# Reshaping a minibinder against YedF

The target was the sulfurtransferase-like selenium metabolism protein YedF, from Actinomycetes.

Target sequence: MTTRPDFTLDLCGESCPYPVIHTLEALEGLEPGQTLEVTTDCPQAFRNVPDDATAAGHELVGTPSRVGARMTFVFRRGEEAITPTKTSKTSWWRRN

Starting binder: PKPYARVYRMKKDGKTVYLVLVYDENGNITAKFFVDSRKELEEAIRKLKEENEDLEVIVIKAKQ

Here is the predicted structure of the unmutated complex.
Amino acid sequence: MTTRPDFTLDLCGESCPYPVIHTLEALEGLEPGQTLEVTTDCPQAFRNVPDDATAAGHELVGTPSRVGARMTFVFRRGEEAITPTKTSKTSWWRRN
Amino acid sequence: PKPYARVYRMKKDGKTVYLVLVYDENGNITAKFFVDSRKELEEAIRKLKEENEDLEVIVIKAKQ
């Protein structure tokens, strides 16, 4: 039995640097502690995605896998930011 | 730059969900929320465009 991510996102077909950008944006959309599995096939992503996600305060869960050109990461959203929200229901704040 | 929304098609518990992130013209996030179906996604986009007619909607990697 293995840990199952809360969400999965397939970014195959995206050239660098977009897998990094999209991974970070998707993680911002989650609640702290939720997990996201990201699949991508851009070679530079093997280093760039985990490097930048951990630098942003998210946790790399387990060991990234790589099968052919496809690579898979699992991240846990850090507590770095409170999610900005629509003005009707939730608090609003600005990200720098 | 124009205000825009990015939509990420993801899976949650084996079900397709969409994460919607809305940005103003300065690049600040103004809203984020999940919708559980394409129908709800289309309705949300329509409402967002009613509030911001210049809003550009970008759907990232819509995997089936």

All structures and binding outcomes here are computational predictions, and none has been measured.

## The binder's strands and loops

The first round made three substitutions in the binder, Lys12→Gly, Asp13→Ile and Tyr23→Met, and performed about like the starting design in silico. Gly12 gave up most of lysine's packing on target Phe7, while Ile13, like the aspartate, only grazed target Asp6. Met23 rested against target Glu25, where tyrosine had made a hydrogen bond. New packing of binder Phe33 and Leu48 on target Trp93 may have offset the losses. The starting design remained the incumbent, the best so far and the basis for the next round.

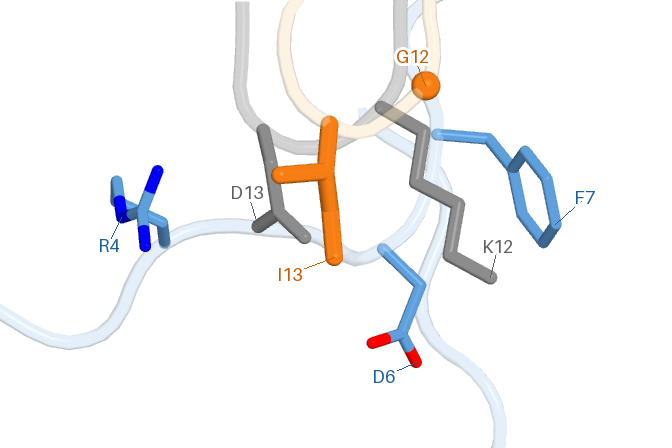
Lys12→Gly and Asp13→Ile, with old side chains in gray, new ones in orange, and target Arg4, Asp6 and Phe7 in blue. Each close-up shows one of several predicted models, with close polar atoms joined by dashes; the text counts only contacts that most of the models share.

Round 2 combined Met10→Gln, Asp13→Asn and Phe34→Asn, and the modelled interface deteriorated sharply. Met10 had lain against target Phe7 and Leu9, and Phe34 against target Phe7 and Leu30. The variant could not be placed reliably, so its contacts are unknown, but polar amides probably suited this hydrophobic patch poorly.

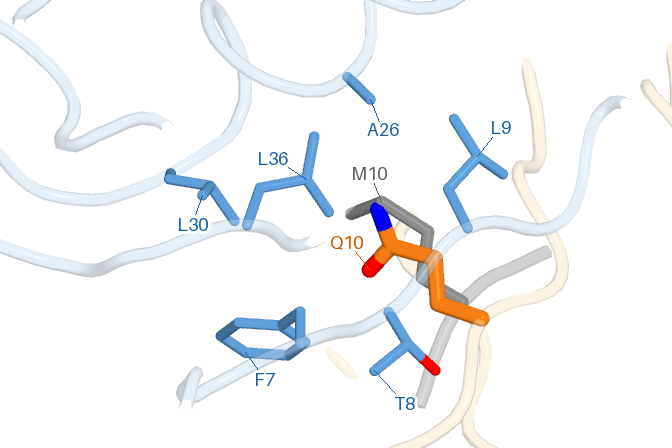
Met10→Gln, shown with target Phe7, Leu9 and Leu30.

Ile29→Val, alone in round 3, left the modelled interface about as good as before. In this binder loop, valine settled against target Pro84, which isoleucine had only brushed, but the closer contact brought no clear benefit.

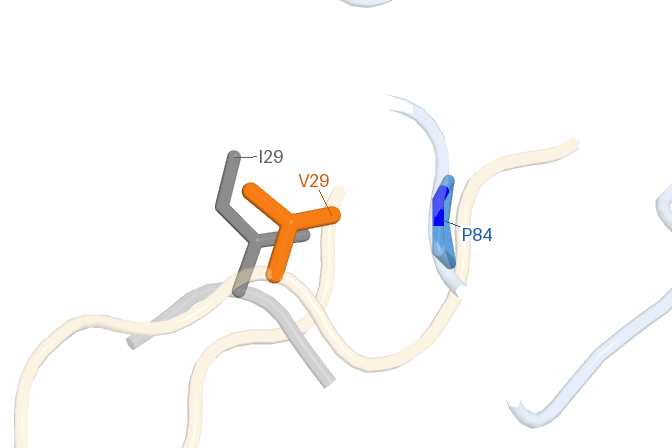
Ile29→Val beside target Pro84.

With Lys11→Glu, Leu19→Lys and Ala31→Ser, round 4 underperformed badly in silico. No dependable binding arrangement emerged. Lys11 had bonded to target Thr8 through its backbone, and Ala31 had scarcely reached target Pro84. Leu19 had covered Ala26 and Gly29 on the target's helix, small residues with little to offer a buried charge, so lysine there is a plausible but unproven culprit.

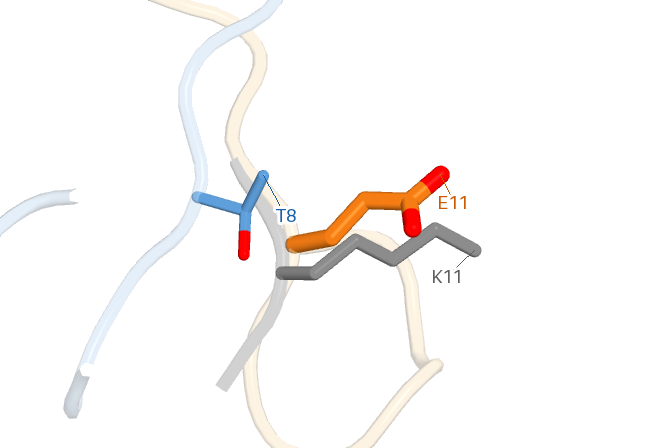
Lys11→Glu, shown with target Thr8.

Round 5 tried Lys11→Ile, Ala31→Asp and Lys32→Arg and roughly matched the incumbent in silico. Ile11 kept the backbone hydrogen bond to target Thr8, and Asp31 skimmed target Trp92. Arg32 behaved much like lysine, bonding to the backbone of target Glu28 and lying on target Gly29, still near the like charge of target Arg77. Added packing on target Trp93 from binder Phe33, Val35 and Ala44 yielded no net gain.

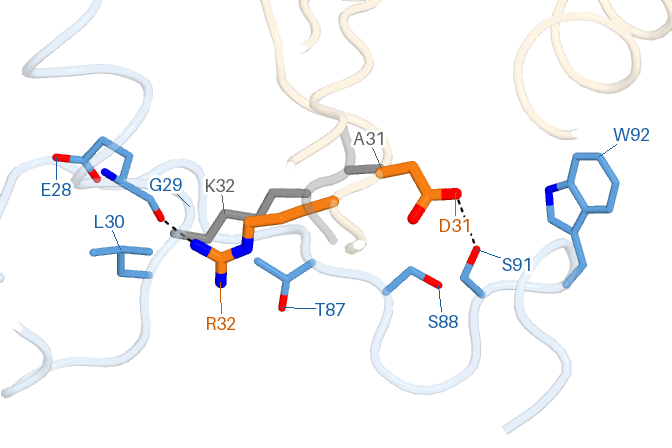
Lys32→Arg and Ala31→Asp with target Glu28, Gly29, Thr87 and Trp92.

After Lys11→Gln, Leu19→Val and Ala31→Asn in round 6, the modelled interface deteriorated. Gln11 preserved the backbone bond, and Asn31 found no lasting partner. Val19 still met target Gly29 but no longer target Ala26, and the binder shifted, bringing its Leu21 onto that glycine too. Together with round 4, this suggests that position 19 benefits from both leucine's reach and its hydrophobicity.

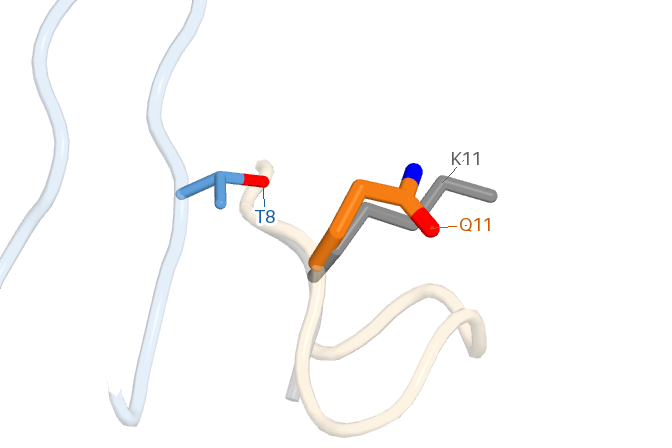
Lys11→Gln next to target Thr8.

Round 7 brought Thr30→Tyr, Lys32→Ile and Ile60→Asn, with little change in computed performance. The binder moved, and Tyr30 turned a glancing contact with target Trp92 into packing and a hydrogen bond. Ile32 stayed on target Gly29, shedding both the bond to target Glu28 and the charge near target Arg77. Asn60 hydrogen-bonded to target His22, where isoleucine had packed. These trades may have cancelled out.

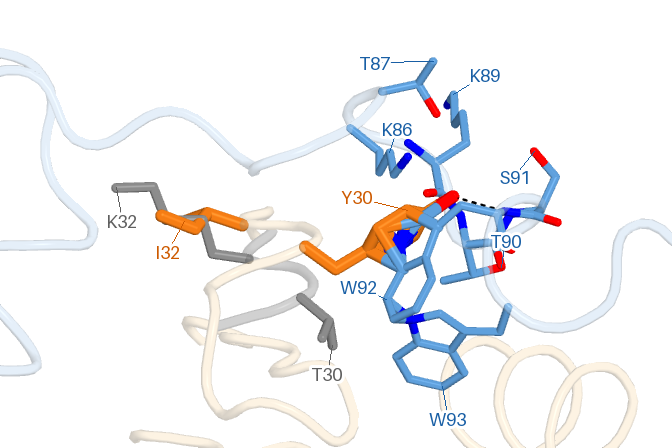
Lys32→Ile and Thr30→Tyr with target Thr87, Trp92 and Trp93.

## The first strand and its neighbors

Tyr8→Leu, Met10→Thr and Lys61→Trp made up round 8, which greatly underperformed the incumbent in silico. Tyr8 had packed against target Leu9, His22 and Glu25 and hydrogen-bonded to the latter two. In the shifted complex, Leu8 still lay along that helix but had no hydroxyl to offer. Thr10 exchanged packing on target Phe7 and Leu9 for a bond to the backbone of target Thr8, and Trp61 lost lysine's bond to the backbone of target Cys12. The losses at positions 8 and 10 seem the likeliest causes, though neither was tested alone.

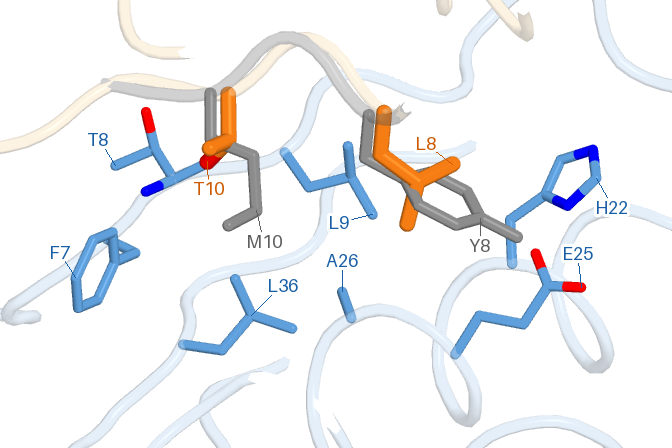
Tyr8→Leu and Met10→Thr with target Phe7, Leu9, His22 and Glu25.

Round 9 tested Lys11→Met by itself, and the modelled interface held level. The binder moved but retained its hydrogen bond to target Thr8. That bond joined backbone to backbone, which probably explains why the side chain could be exchanged.

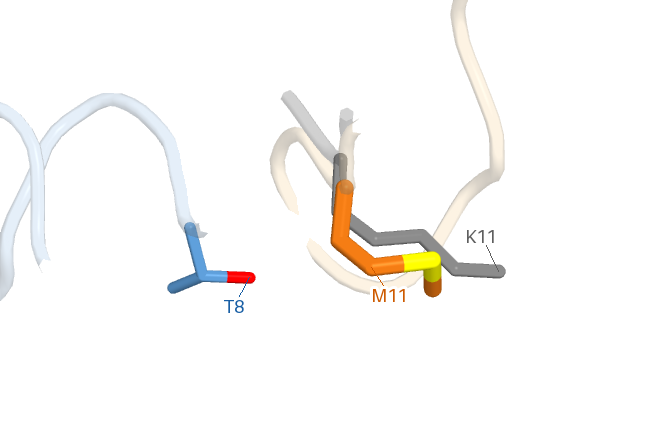
Lys11→Met next to target Thr8.

In round 10, Lys12→Ile, Leu21→His and Leu48→Ser made the modelled interface deteriorate severely. Lys12 had rested on target Phe7 and Leu21 on target Glu25, while Leu48, in the binder's helix, had no consistent target contact. Making two leucines polar might have disturbed the interface or the binder's own fold, but the predicted complex was too uncertain to say.

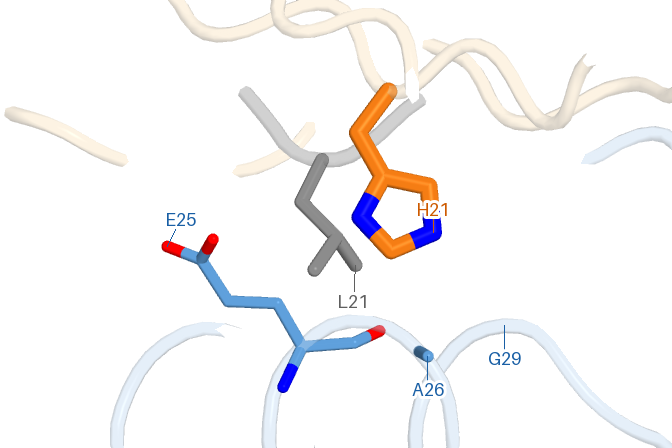
Leu21→His, shown with target Glu25, Ala26 and Gly29.

The round 11 design, carrying Met10→Ile, Ile29→Val and Thr30→Phe, underperformed in silico. Ile10 still met target Phe7 and Leu9, Val29 reached target Glu28, and Phe30 spread over target Thr90, Trp92 and Trp93. However, binder Val17 lost its contact with target Phe7. Isoleucine branches close to the backbone and may have fitted that patch less well, although the other substitutions could have contributed.

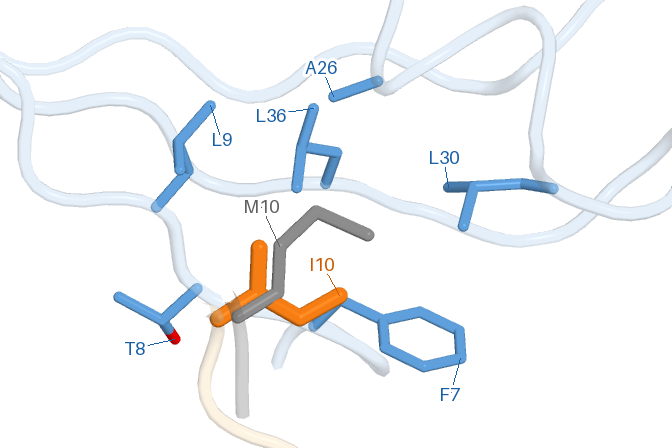
Met10→Ile facing target Phe7 and Leu9.

Met10→Leu, the only substitution in round 12, came out about even with the incumbent in silico. Leucine maintained the packing on target Phe7 and Leu9 as the binder shifted and its Phe33 met target Trp93. Another hydrophobic side chain could evidently stand in for methionine. The incumbent was still the starting design.

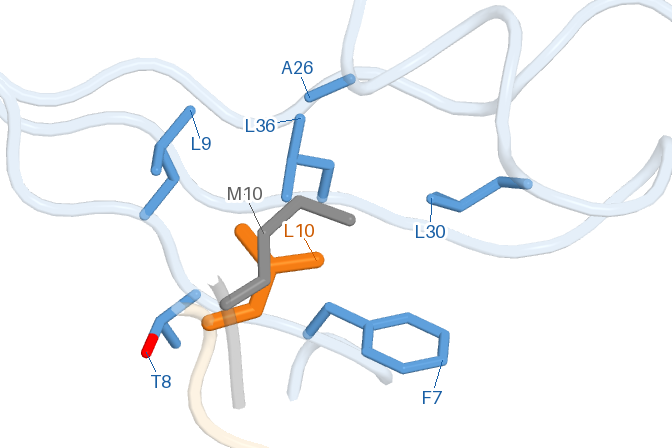
Met10→Leu facing target Phe7 and Leu9.

## The binder's tail and helix

Round 13 made the single substitution Lys61→Gly, and the modelled interface improved. Lysine's hydrogen bond to the backbone of target Cys12 disappeared, and glycine only brushed target Leu9 and Asp10. But the binder repositioned, so that its Ala62 packed on target Asp10 and formed a backbone-to-backbone hydrogen bond with it, while its Tyr23 added packing on target Glu25. Glycine's flexibility probably let the tail settle along the target's strand. This design became the incumbent.

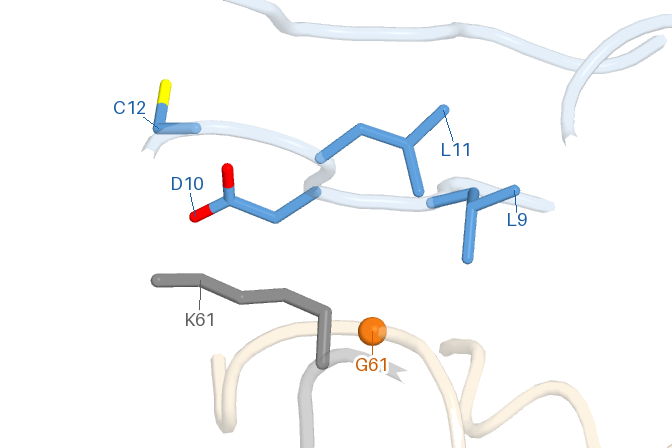
Lys61→Gly near target Leu9, Asp10 and Cys12.

Adding Met10→His, Lys12→Met and Ala62→Met in round 14 gave a design that underperformed by a wide margin in silico. The replaced residues had lined the target's strand from Phe7 to Asp10, and no trustworthy placement was found without them. A polar residue at position 10 again accompanied a large loss, though extra bulk at 62 or the change at 12 may also have mattered.

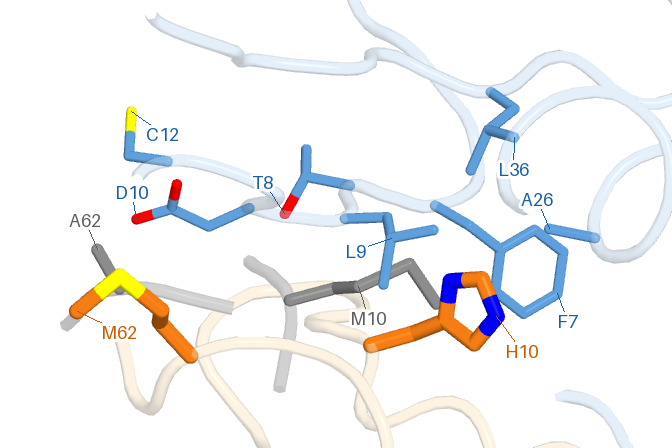
Met10→His and Ala62→Met, shown with target Phe7, Thr8, Leu9 and Asp10.

Round 15 introduced Pro1→Ser, Lys11→Ile and Lys47→Met and outperformed the incumbent in silico. Position 1 remained without a stable target contact, and Ile11 kept the backbone bond to target Thr8. Met47 packed on target Trp93, where lysine had lacked a steady partner, and a shift brought binder Leu48 onto target Trp92 and binder Ile29 onto target Pro84. Methionine's flexible, nonpolar chain suits an indole ring, making it a likely contributor, but its effect was not isolated. All three substitutions were carried forward.

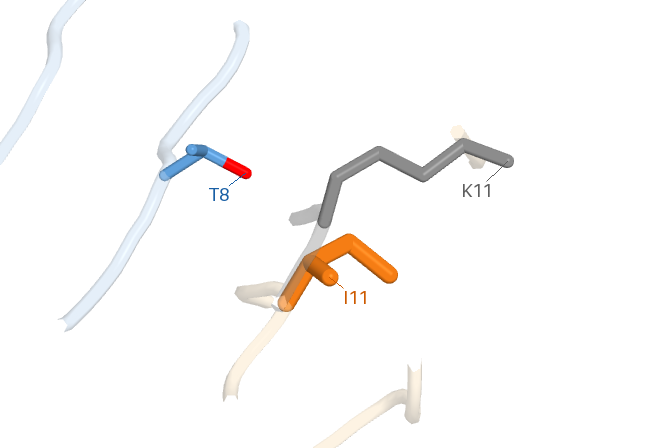
Lys11→Ile next to target Thr8.

With Ile60→Val in round 16, the modelled interface neither clearly improved nor deteriorated. The smaller side chain still reached target His22, which gained packing from binder Arg6 and a hydrogen bond from binder Tyr8. Meanwhile, binder Leu48 left target Trp92, and binder Gln64 lost its bond to the backbone of target Thr8. Isoleucine stayed.

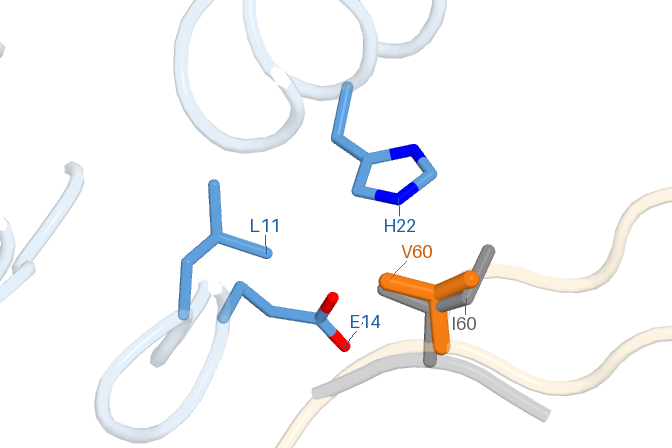
Ile60→Val with target Leu11, Glu14 and His22.

## The target's helix and the interface rim

Leu21→Val, Tyr23→Arg and Lys32→Arg came together in round 17 and improved the modelled interface. Val21 kept leucine's packing on target Glu25, and Arg23 replaced tyrosine's hydrogen bond and packing with a salt bridge to that glutamate. Arg32 lay against target Gly29, which lysine by then only grazed. Binder Arg6 and Tyr8 gained contacts with target His22, while some packing on target Ala26 and Pro84 was lost. The new charge pair is an appealing explanation, though it was not tested separately. All three substitutions entered the incumbent.

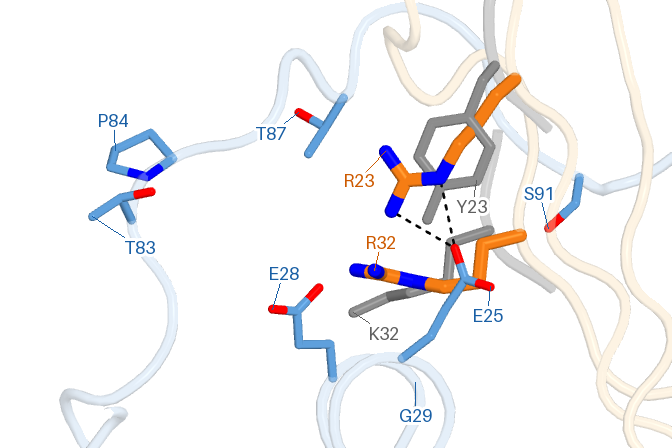
Lys32→Arg and Tyr23→Arg with target Glu25, Glu28 and Gly29.

Round 18 repeated Ile29→Val on this background and was roughly a tie in silico. Valine lost isoleucine's packing on target Thr85, while binder Arg32 picked up target Glu28. As in round 3, the extra methyl group seemed to matter little, and the substitution was not kept.

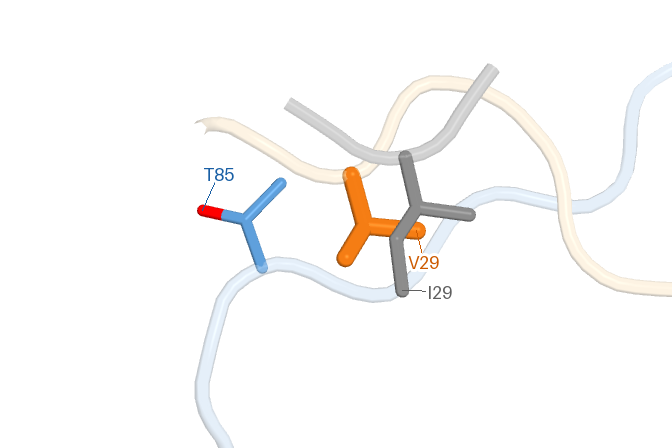
Ile29→Val, shown with target Thr85.

Round 19 combined Arg9→Pro, Lys39→Ser and Glu40→Met, and the result underperformed in silico. None of these positions had more than a faint target contact before or after. Elsewhere, binder Met10 traded target Thr8 for target Ala26, and binder Ala62 lost both its backbone bond and its packing with target Asp10. Proline restricts the backbone and lacks an amide hydrogen, so it may have distorted the first strand and unsettled the tail. The incumbent stood.

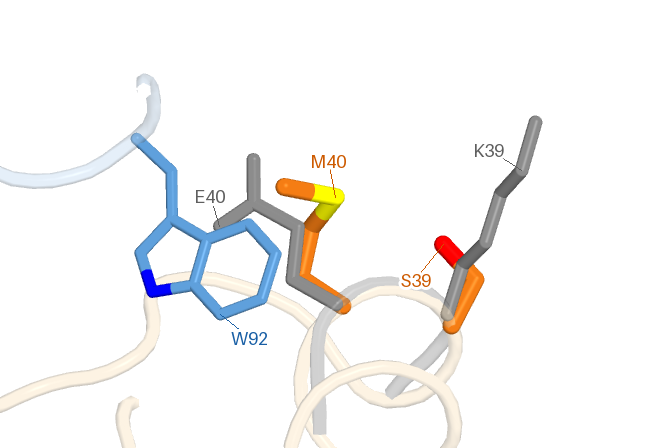
Glu40→Met and Lys39→Ser with target Trp92, the old binder superimposed on the new pose.

## The whole interface

The best design came from round 17 and far outperformed the start in silico. It carried Pro1→Ser, Lys11→Ile, Leu21→Val, Tyr23→Arg, Lys32→Arg, Lys47→Met and Lys61→Gly.

Final binder: SKPYARVYRMIKDGKTVYLVVVRDENGNITARFFVDSRKELEEAIRMLKEENEDLEVIVIGAKQ

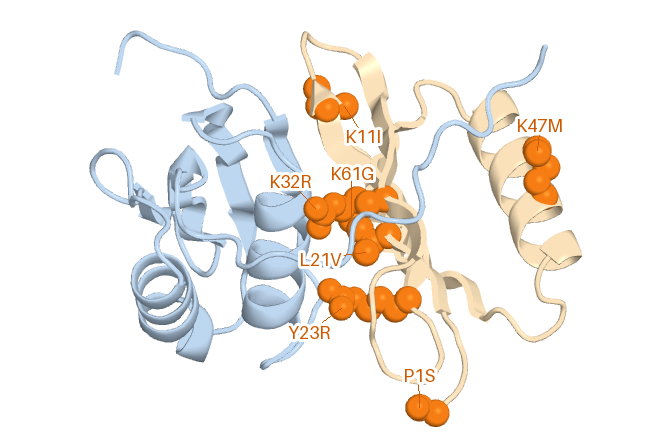
The final complex, with the target pale blue, the binder pale orange and side chains that differ from the start as orange spheres.

Along the target's strand, the predictions favor hydrophobic cover and backbone pairing. Methionine or leucine suits binder position 10, over target Phe7 and Leu9, with binder Val17 and Phe34 also covering that phenylalanine. Binder positions 11 and 62 pair their backbones with target Thr8 and Asp10, assisted by binder Gln64. Glycine at 61, the only substitution to bring a predicted gain on its own, appears to let the tail take part.

On the target's helix, they favor tyrosine at binder position 8 to pack and hydrogen-bond with target His22 and Glu25, arginines at 6 and 23 to pair with that glutamate, and leucine at 19 over target Ala26 and Gly29. Modest aliphatic side chains serve at binder positions 21 and 60. Binder Phe33, Ala44 and Met47 offer target Trp93 a nonpolar surface, although extra contact there did not always help.

Binder positions 11, 29 and 32 allow some variety. The changes to avoid, inferred from rounds with several substitutions, are polar or charged residues at 10, 19, 21 and 34, a shorter side chain at 19, loss of the tyrosine at 8, and proline within the first strand.